# Varying a nanobody against HPr

A glycine lies exposed on a helix of the phosphocarrier protein HPr from Actinomycetota, and with no side chain it lets a binder come close to the backbone. The site studied here spans that helix and a neighboring strand.

Target sequence: MPSTTVTVGSSIGLHARPAALIAEAVAASGVPVTLALPGGEPVDAGSSLMIMTLGATFGTEVVVTSDDQPTLDKIVGMVASDLDA

Starting nanobody: QVQLVESGGGLVQAGGSLRLSCAASGFTSSIYLMGWYRQAPGKQRELVAAILSNGVTAYGDSVKGRFTISRGNAKNTVYLQMNSLSVEDTAVYYCARIPYSISGSGFTVEEKYWGQGTQVTVSS

Co-folded model of the target and the binder:
Amino acid sequence: MPSTTVTVGSSIGLHARPAALIAEAVAASGVPVTLALPGGEPVDAGSSLMIMTLGATFGTEVVVTSDDQPTLDKIVGMVASDLDA
Amino acid sequence: QVQLVESGGGLVQAGGSLRLSCAASGFTSSIYLMGWYRQAPGKQRELVAAILSNGVTAYGDSVKGRFTISRGNAKNTVYLQMNSLSVEDTAVYYCARIPYSISGSGFTVEEKYWGQGTQVTVSS
Repeated sequence: MPSTTVTVGSSIGLHARPAALIAEAVAASGVPVTLALPGGEPVDAGSSLMIMTLGATFGTEVVVTSDDQPTLDKIVGMVASDLDA
Repeated sequence: QVQLVESGGGLVQAGGSLRLSCAASGFTSSIYLMGWYRQAPGKQRELVAAILSNGVTAYGDSVKGRFTISRGNAKNTVYLQMNSLSVEDTAVYYCARIPYSISGSGFTVEEKYWGQGTQVTVSS
């Protein structure tokens, strides 16, 4: 499965609002996406609660994995962007 | 009119290096991803490396640690330094620019733009 490592761009990390936006986008896509810290256990990116369990802060590397490249591209952009603005 | 102009592909021995460049013109969006995708025969086009408008970088797992994306001072040109190349890196490399929009209610991927592609061939 394609995997991309990207740095968290939300200034306060993947807290409730960025996590909810990412989970909503994954659910709307209809395809599976996982997030993980490097070397860590993947979590279901369709669940905002699971995303928050990563503890990913601004500048933390996150590995995004999905078979669907268009969805992967979108979620990478969301992780990298400041979604709290 | 929007344009992406690629250069730097070619033939290289395994273990060698190449540097790709891509110049963008005519784009107006302030939020975007720009970078490089590749497609080997029989495979889907995959993200290699990208830099976002805010300077954040992203790398595909297979190239992390070996490839480096950077952006020129004027932010219209991105470069991909490819080190420690192997036969598995053989592909057509496409420059891409993907505008995003962020509104108070959502995050939207806009029309993706692609260059013509440049062949990279790694011989063993």

All structures and binding outcomes here are predicted from models of the complex, not measured. Numbering runs sequentially along each chain, without an antibody scheme.

At the start, the binder's CDR3 loop covers that glycine, HPr Gly77, while CDR2 runs along the target strand and reaches HPr Ala80. Framework residues extend the contact. Each variant is compared with the working design, the best so far, and its changes are dropped unless stated otherwise.

## Tyr100Val

What happens when Tyr100 in CDR3 becomes valine?

Predicted binding is much weaker. The tyrosine lies against target Gly77 and hydrogen-bonds to the backbone of target Asp73, whereas the variant cannot be placed reliably. Valine is probably too short to cover the glycine as a flat ring does.

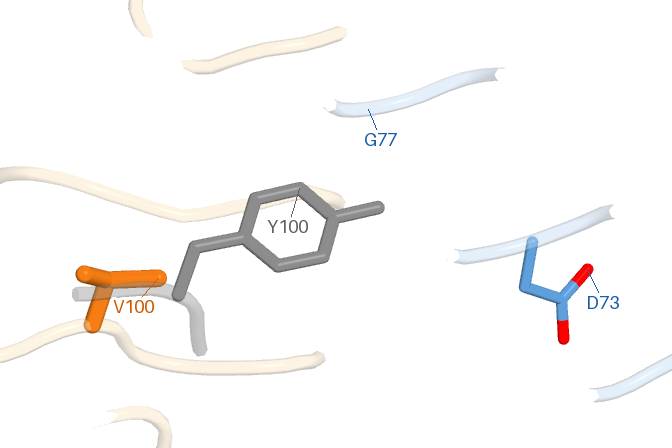
Tyr100Val overlaid on the earlier pose, with the old side chain gray, the new one orange, and target Asp73 and Gly77 blue. Here and below, any dashes link polar atoms that lie close in one sampled model; a bond that most other predictions lack is treated as absent in the text.

## Leu52Tyr, Ala58Trp, Tyr59His and Phe107Asp

How do Leu52Tyr, Ala58Trp and Tyr59His in CDR2 fare alongside Phe107Asp in CDR3?

The set is predicted to be very harmful, and no convincing complex emerges. Originally Leu52 meets HPr Ala80, Ala58 meets HPr Val6, Tyr59 pairs with the target strand, and Phe107 covers HPr Lys74, Gly77 and Met78. Crowding and a buried charge are both plausible causes.

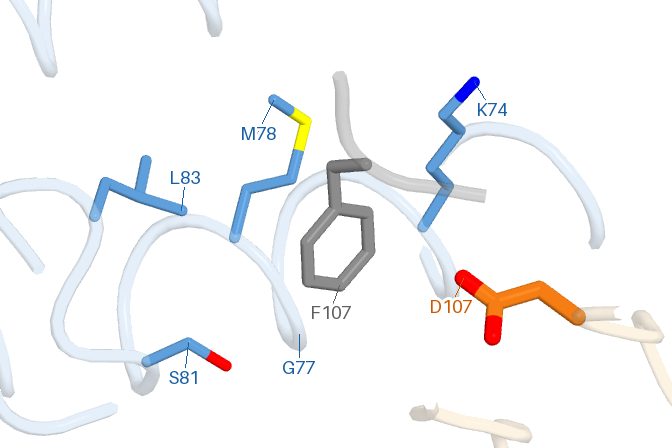
Phe107Asp overlaid on the earlier pose, near target Lys74, Gly77 and Met78.

## Val56Ile and Ile102Leu

What comes of pairing Val56Ile in CDR2 with Ile102Leu in CDR3?

Predicted binding is much stronger, and both changes enter the working design. Ile56 keeps valine's contacts with target Thr7 and Ala80 while adding a carbon. Where Ile102 only grazes target Ser81, Leu102 rests against target Leu83. Better nonpolar packing is a likely reason, though neither change can be credited alone.

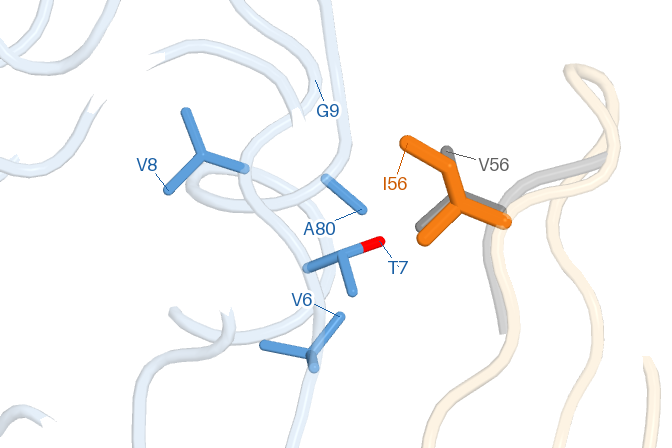
Val56Ile beside target Thr7 and Ala80.

## Leu33Phe, Leu52Glu, Tyr100Arg and Leu102Asn

What if all three loops change, through Leu33Phe, Leu52Glu, Tyr100Arg and Leu102Asn?

This design has far weaker predicted binding and no dependable pose. Leu33 only brushes HPr Val76, but the other three rest on HPr Ala80, Gly77 and Leu83, respectively. Charged or polar replacements probably suit those nonpolar contacts poorly.

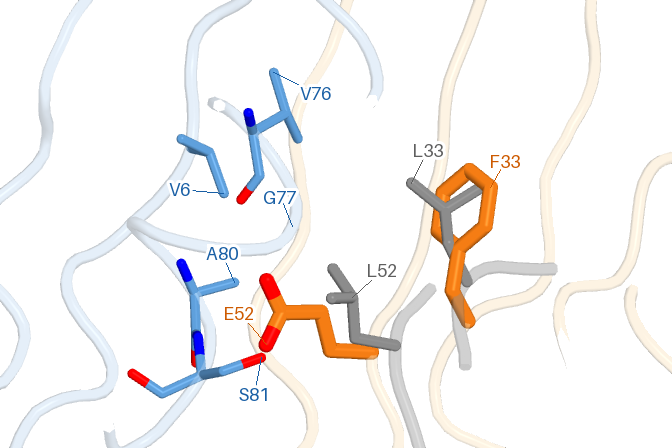
Leu52Glu and Leu33Phe overlaid on the earlier pose, near target Val76 and Ala80.

## Tyr100Phe

Does it matter if Tyr100 in CDR3 loses its hydroxyl and becomes phenylalanine?

The change is predicted to be helpful and is kept. The hydrogen bond to the backbone of target Asp73 disappears, yet the ring stays on target Gly77. Given the valine result, the ring seems to be what counts; the hydroxyl's bond may not repay the cost of shedding water.

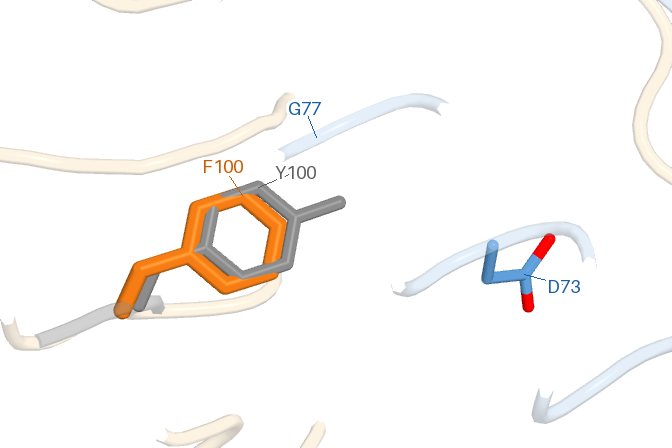
Tyr100Phe with target Asp73 and Gly77.

## Asn54Leu and Phe107Val

What follows from Asn54Leu in CDR2 plus Phe107Val in CDR3?

Predicted binding is far weaker, with the binder's placement uncertain. Leucine cannot make Asn54's hydrogen bond to the backbone of HPr Ala80. Valine is presumably too small to span Phe107's patch, which by now includes HPr Leu83. Either loss could be responsible.

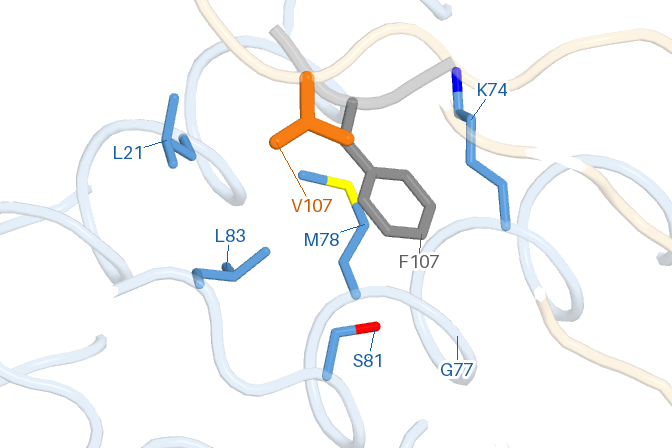
Phe107Val near target Gly77, Met78 and Leu83.

## Ile56Lys and Lys112His

How does the design respond to Ile56Lys in CDR2 and Lys112His in CDR3?

Together they are predicted to be very harmful. Lys56 keeps target Thr7 but trades target Ala80 for target Gly9 and Phe58. His112 offers target Asp73 a hydrogen bond in place of lysine's salt bridge. Histidine is mostly uncharged, so lost attraction may compound the altered packing.

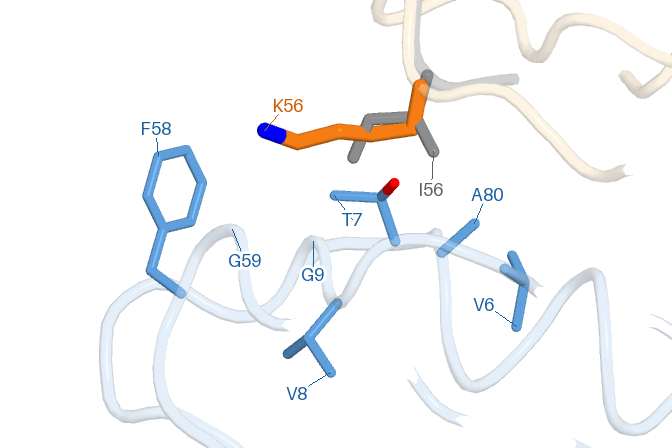
Ile56Lys among target Thr7, Gly9, Phe58 and Ala80.

## Ile56Ala and Ser103Thr

What do Ile56Ala in CDR2 and Ser103Thr in CDR3 do together?

They make predicted binding weaker. Alanine hardly reaches HPr Thr7 and Ala80, both of which isoleucine contacts, while residue 103 only skims HPr Arg17 in either form. Lost packing at 56 is the likelier cause, although it is not isolated.

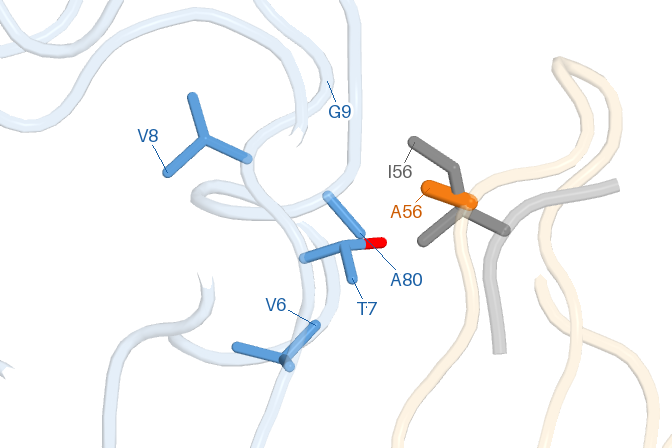
Ile56Ala beside target Thr7 and Ala80.

## Thr57Leu

What is the effect of replacing Thr57 in CDR2 with leucine?

Predicted binding is stronger, so Leu57 joins the working design. Both the polar threonine and the nonpolar leucine make only glancing contact with target Thr5, Val6 and Thr7. The contacts do not explain the gain.

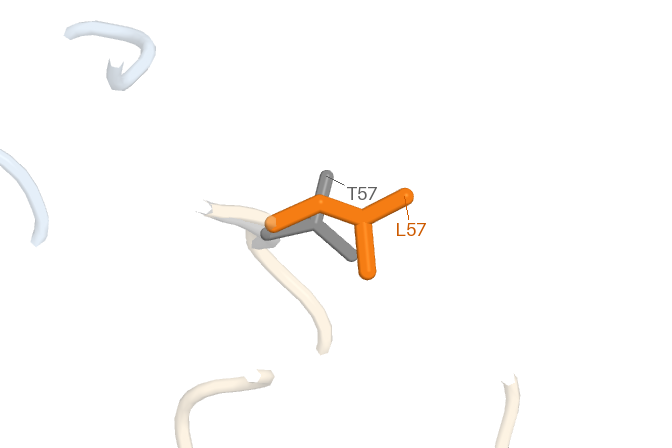
Thr57Leu, with no target residue close enough to draw.

## Ile31Ser, Ile56Trp, Ala58Tyr and Phe107Tyr

How does Ile31Ser in CDR1 combine with three aromatic replacements, Ile56Trp, Ala58Tyr and Phe107Tyr?

The combination is predicted to be very harmful and yields no trustworthy complex. Ile31 scarcely meets HPr Ser81, but Ile56 and Ala58 sit against the target strand, where large rings may not fit. Tyr107 also brings a hydroxyl to the ring covering HPr Gly77 and Met78. These effects cannot be separated here.

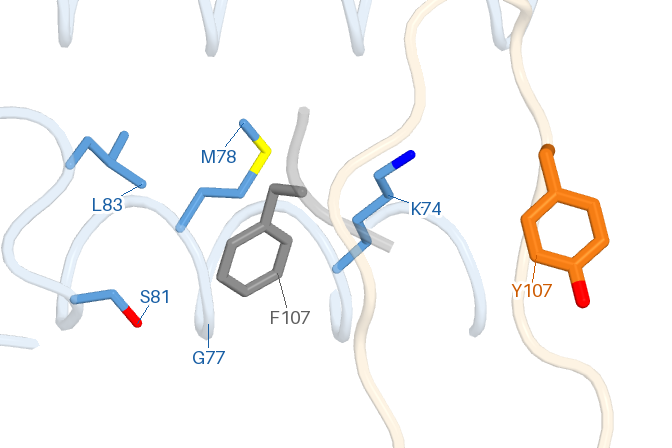
Phe107Tyr overlaid on the earlier pose, near target Gly77, Met78 and Leu83.

## Ile31Thr, Asn54Tyr, Ile56Leu and Ala58Ser

What about Ile31Thr in CDR1 with Asn54Tyr, Ile56Leu and Ala58Ser in CDR2?

Predicted binding is much weaker, and the pose is unresolved. Position 31 is peripheral, but the other changes remove the asparagine bonded to target Ala80, reshape the side chain on target Thr7 and put a hydroxyl by nonpolar target Val6. Any of them might unsettle CDR2.

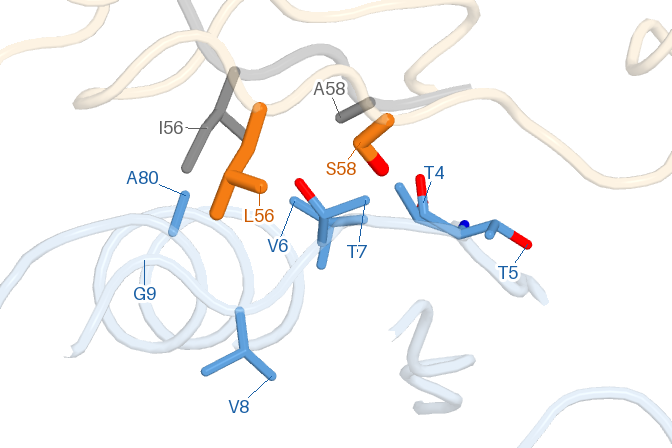
Ile56Leu and Ala58Ser overlaid on the earlier pose, near target Val6, Thr7 and Ala80.

## Tyr59Ser

What happens when Tyr59 in CDR2 shrinks to serine?

This is predicted to be harmful. The backbone-to-backbone hydrogen bond with HPr Thr5 survives, but Ile56 loses its packing against HPr Thr7, and Phe107 its backbone hydrogen bond to HPr Lys74. The tyrosine may help hold the binder in a shape that supports those contacts.

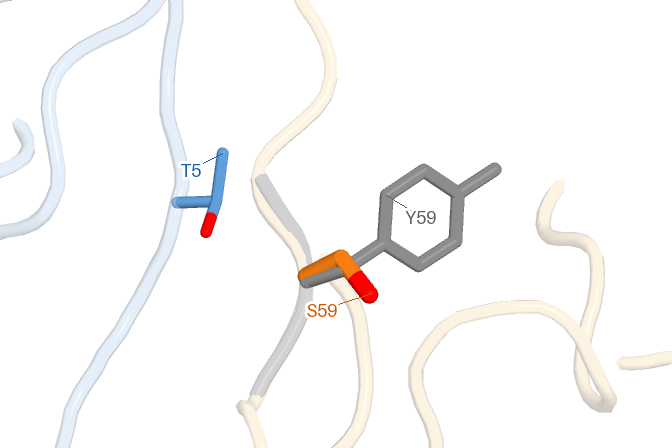
Tyr59Ser next to target Thr5.

## Phe107Tyr

How does Phe107Tyr in CDR3 fare on its own?

Predicted binding is far weaker. Phenylalanine nestles against target Lys74, Gly77, Met78 and Leu83, but one added hydroxyl leaves the model without a reliable arrangement. This largely nonpolar patch probably lacks room or a bonding partner for it.

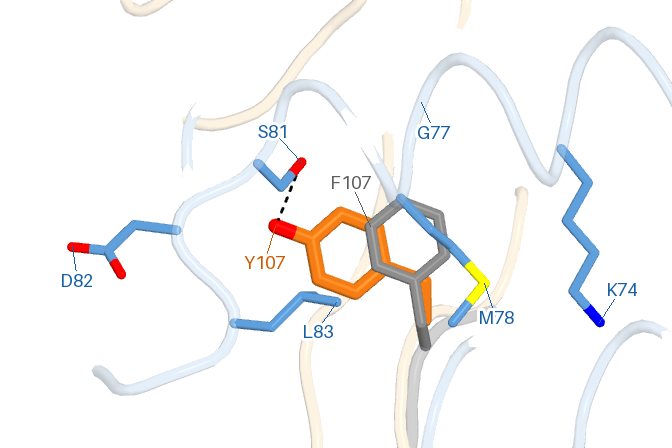
Phe107Tyr among target Lys74, Gly77, Met78 and Leu83.

## Ile31Leu, Gly104Pro, Glu111Gly and Lys112Arg

What results from Ile31Leu in CDR1 with Gly104Pro, Glu111Gly and Lys112Arg in CDR3?

The set is predicted to be helpful, and all four are carried forward. Arg112 retains the salt bridge to HPr Asp73 and adds packing against HPr Pro70, although Ile56 loses its packing with HPr Thr7. Positions 31 and 104 still only graze the target, and 111 makes no lasting contact. Arginine's reach may explain the gain, but so might a change in loop shape.

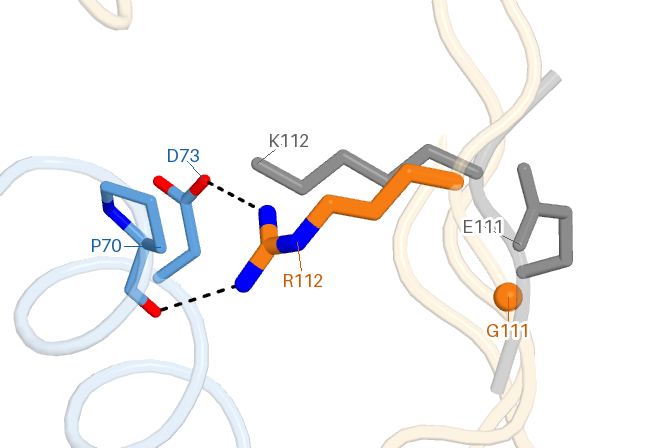
Lys112Arg and Glu111Gly with target Pro70 and Asp73.

## Leu57Glu and Ala58Arg

What if CDR2 takes two charges, through Leu57Glu and Ala58Arg?

Predicted binding becomes much weaker, with no credible pose. Leu57 lightly touches the target strand, while Ala58 sits directly on target Val6. A long, charged arginine probably fits that spot badly, though the glutamate may contribute.

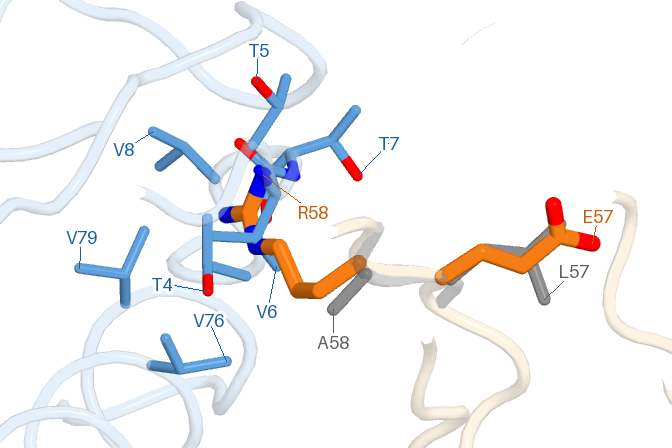
Ala58Arg and Leu57Glu overlaid on the earlier pose, near target Thr5, Val6 and Thr7.

## Phe107Leu

How does leucine compare with Phe107 in CDR3?

It gives weaker predicted binding. Leu107 keeps the backbone hydrogen bond to HPr Lys74 and still covers HPr Gly77 and Met78, but no longer packs against HPr Lys74 or Leu83. The binder's Leu102 also loses that target leucine. A smaller nonpolar side chain apparently fills only part of the patch.

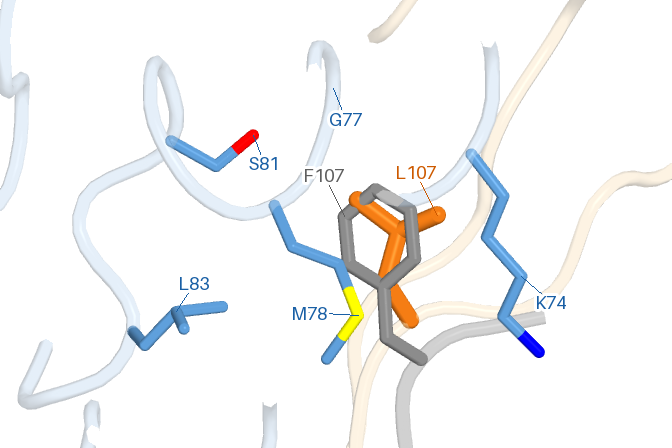
Phe107Leu among target Lys74, Gly77, Met78 and Leu83.

## Leu102Trp

What does enlarging Leu102 in CDR3 to tryptophan do?

It is predicted to be very harmful. Tryptophan keeps the contact with target Leu83 and even adds target Leu21, so the contacts do not account for the loss. Its bulk may strain the loop.

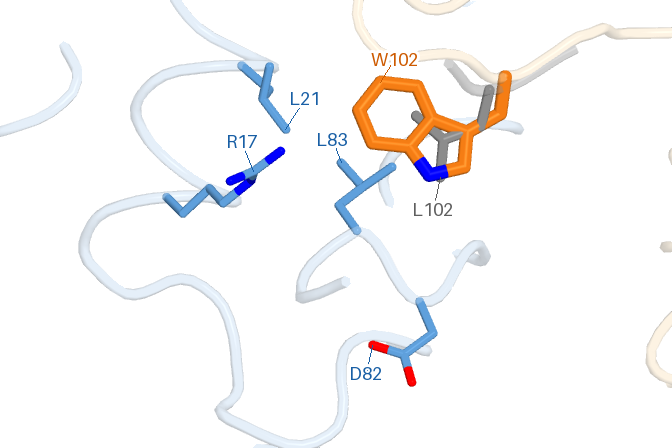
Leu102Trp near target Leu21 and Leu83.

## Ile56Pro and Leu102Asp

Where do Ile56Pro in CDR2 and Leu102Asp in CDR3 leave the design?

Predicted binding is far weaker, and the binder finds no settled position. The original residues make nonpolar contacts with HPr Ala80 and Leu83, respectively. Proline may distort CDR2, and aspartate would bring a charge against the target's leucine.

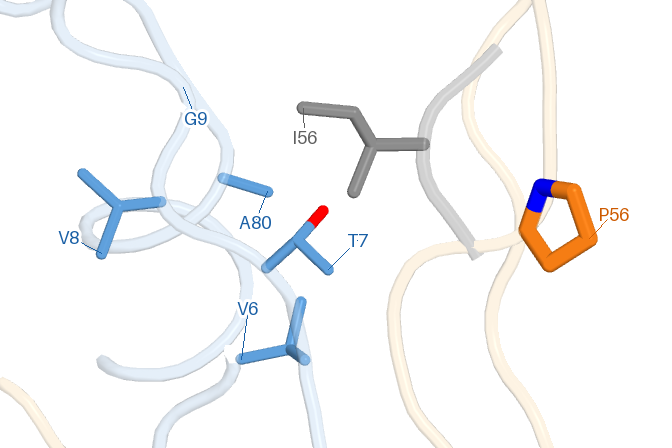
Ile56Pro overlaid on the earlier pose, near target Thr7 and Ala80.

## Leu52Ile

What happens when Leu52 in CDR2 becomes its isomer, isoleucine?

The swap is predicted to be very harmful. Both residues lie against target Ala80, so the contacts offer no explanation. Branching closer to the backbone may alter the local fit.

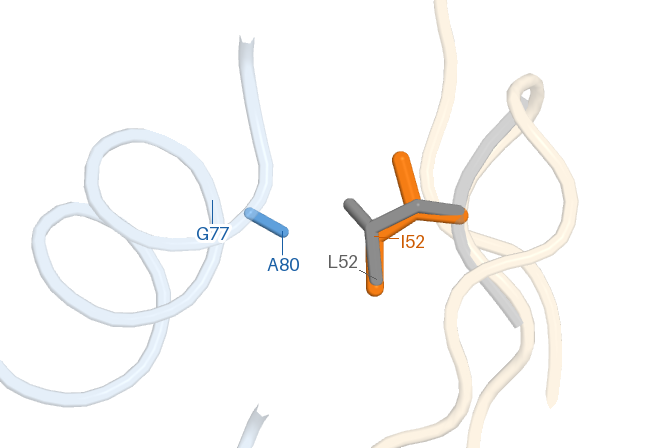
Leu52Ile beside target Gly77 and Ala80.

## The resulting nanobody

The best design overall carries Ile31Leu, Val56Ile, Thr57Leu, Tyr100Phe, Ile102Leu, Gly104Pro, Glu111Gly and Lys112Arg. Its interface is modeled with confidence, and its predicted binding is much stronger than the starting nanobody's.

Final sequence: QVQLVESGGGLVQAGGSLRLSCAASGFTSSLYLMGWYRQAPGKQRELVAAILSNGILAYGDSVKGRFTISRGNAKNTVYLQMNSLSVEDTAVYYCARIPFSLSPSGFTVEGRYWGQGTQVTVSS

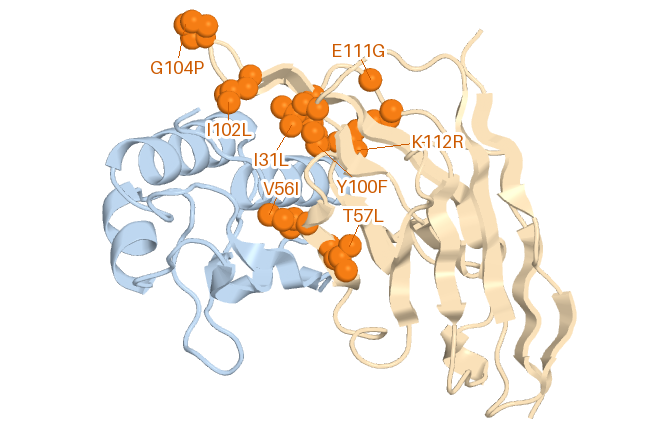
The final complex, with the target pale blue, the binder pale orange and side chains that differ from the start as orange spheres.

## What HPr wants from a binder

Over target Gly77, the predictions favor plain aromatic rings at binder positions 100 and 107. Phenylalanine outperforms tyrosine at both, and the smaller residues tried do worse. Near target Ala80 and Leu83 they favor medium-sized nonpolar side chains of particular shape: Leu52, Leu102 and probably Ile56, a position never changed alone.

The favored designs also meet target Asp73 with framework Tyr37 and a positive charge at 112, and keep Asn54 bonded to the backbone of target Ala80. Along the target strand they have Leu57, a small Ala58 and backbone pairing through Tyr59 and Asp61, while binder Lys64 forms a salt bridge with target Glu61.

The predictions argue against a hydroxyl at 107, valine at 100, isoleucine at 52, tryptophan at 102 and serine at 59. Charges on the nonpolar contacts and bulk at 58 also look unfavorable, though that evidence comes only from combined changes.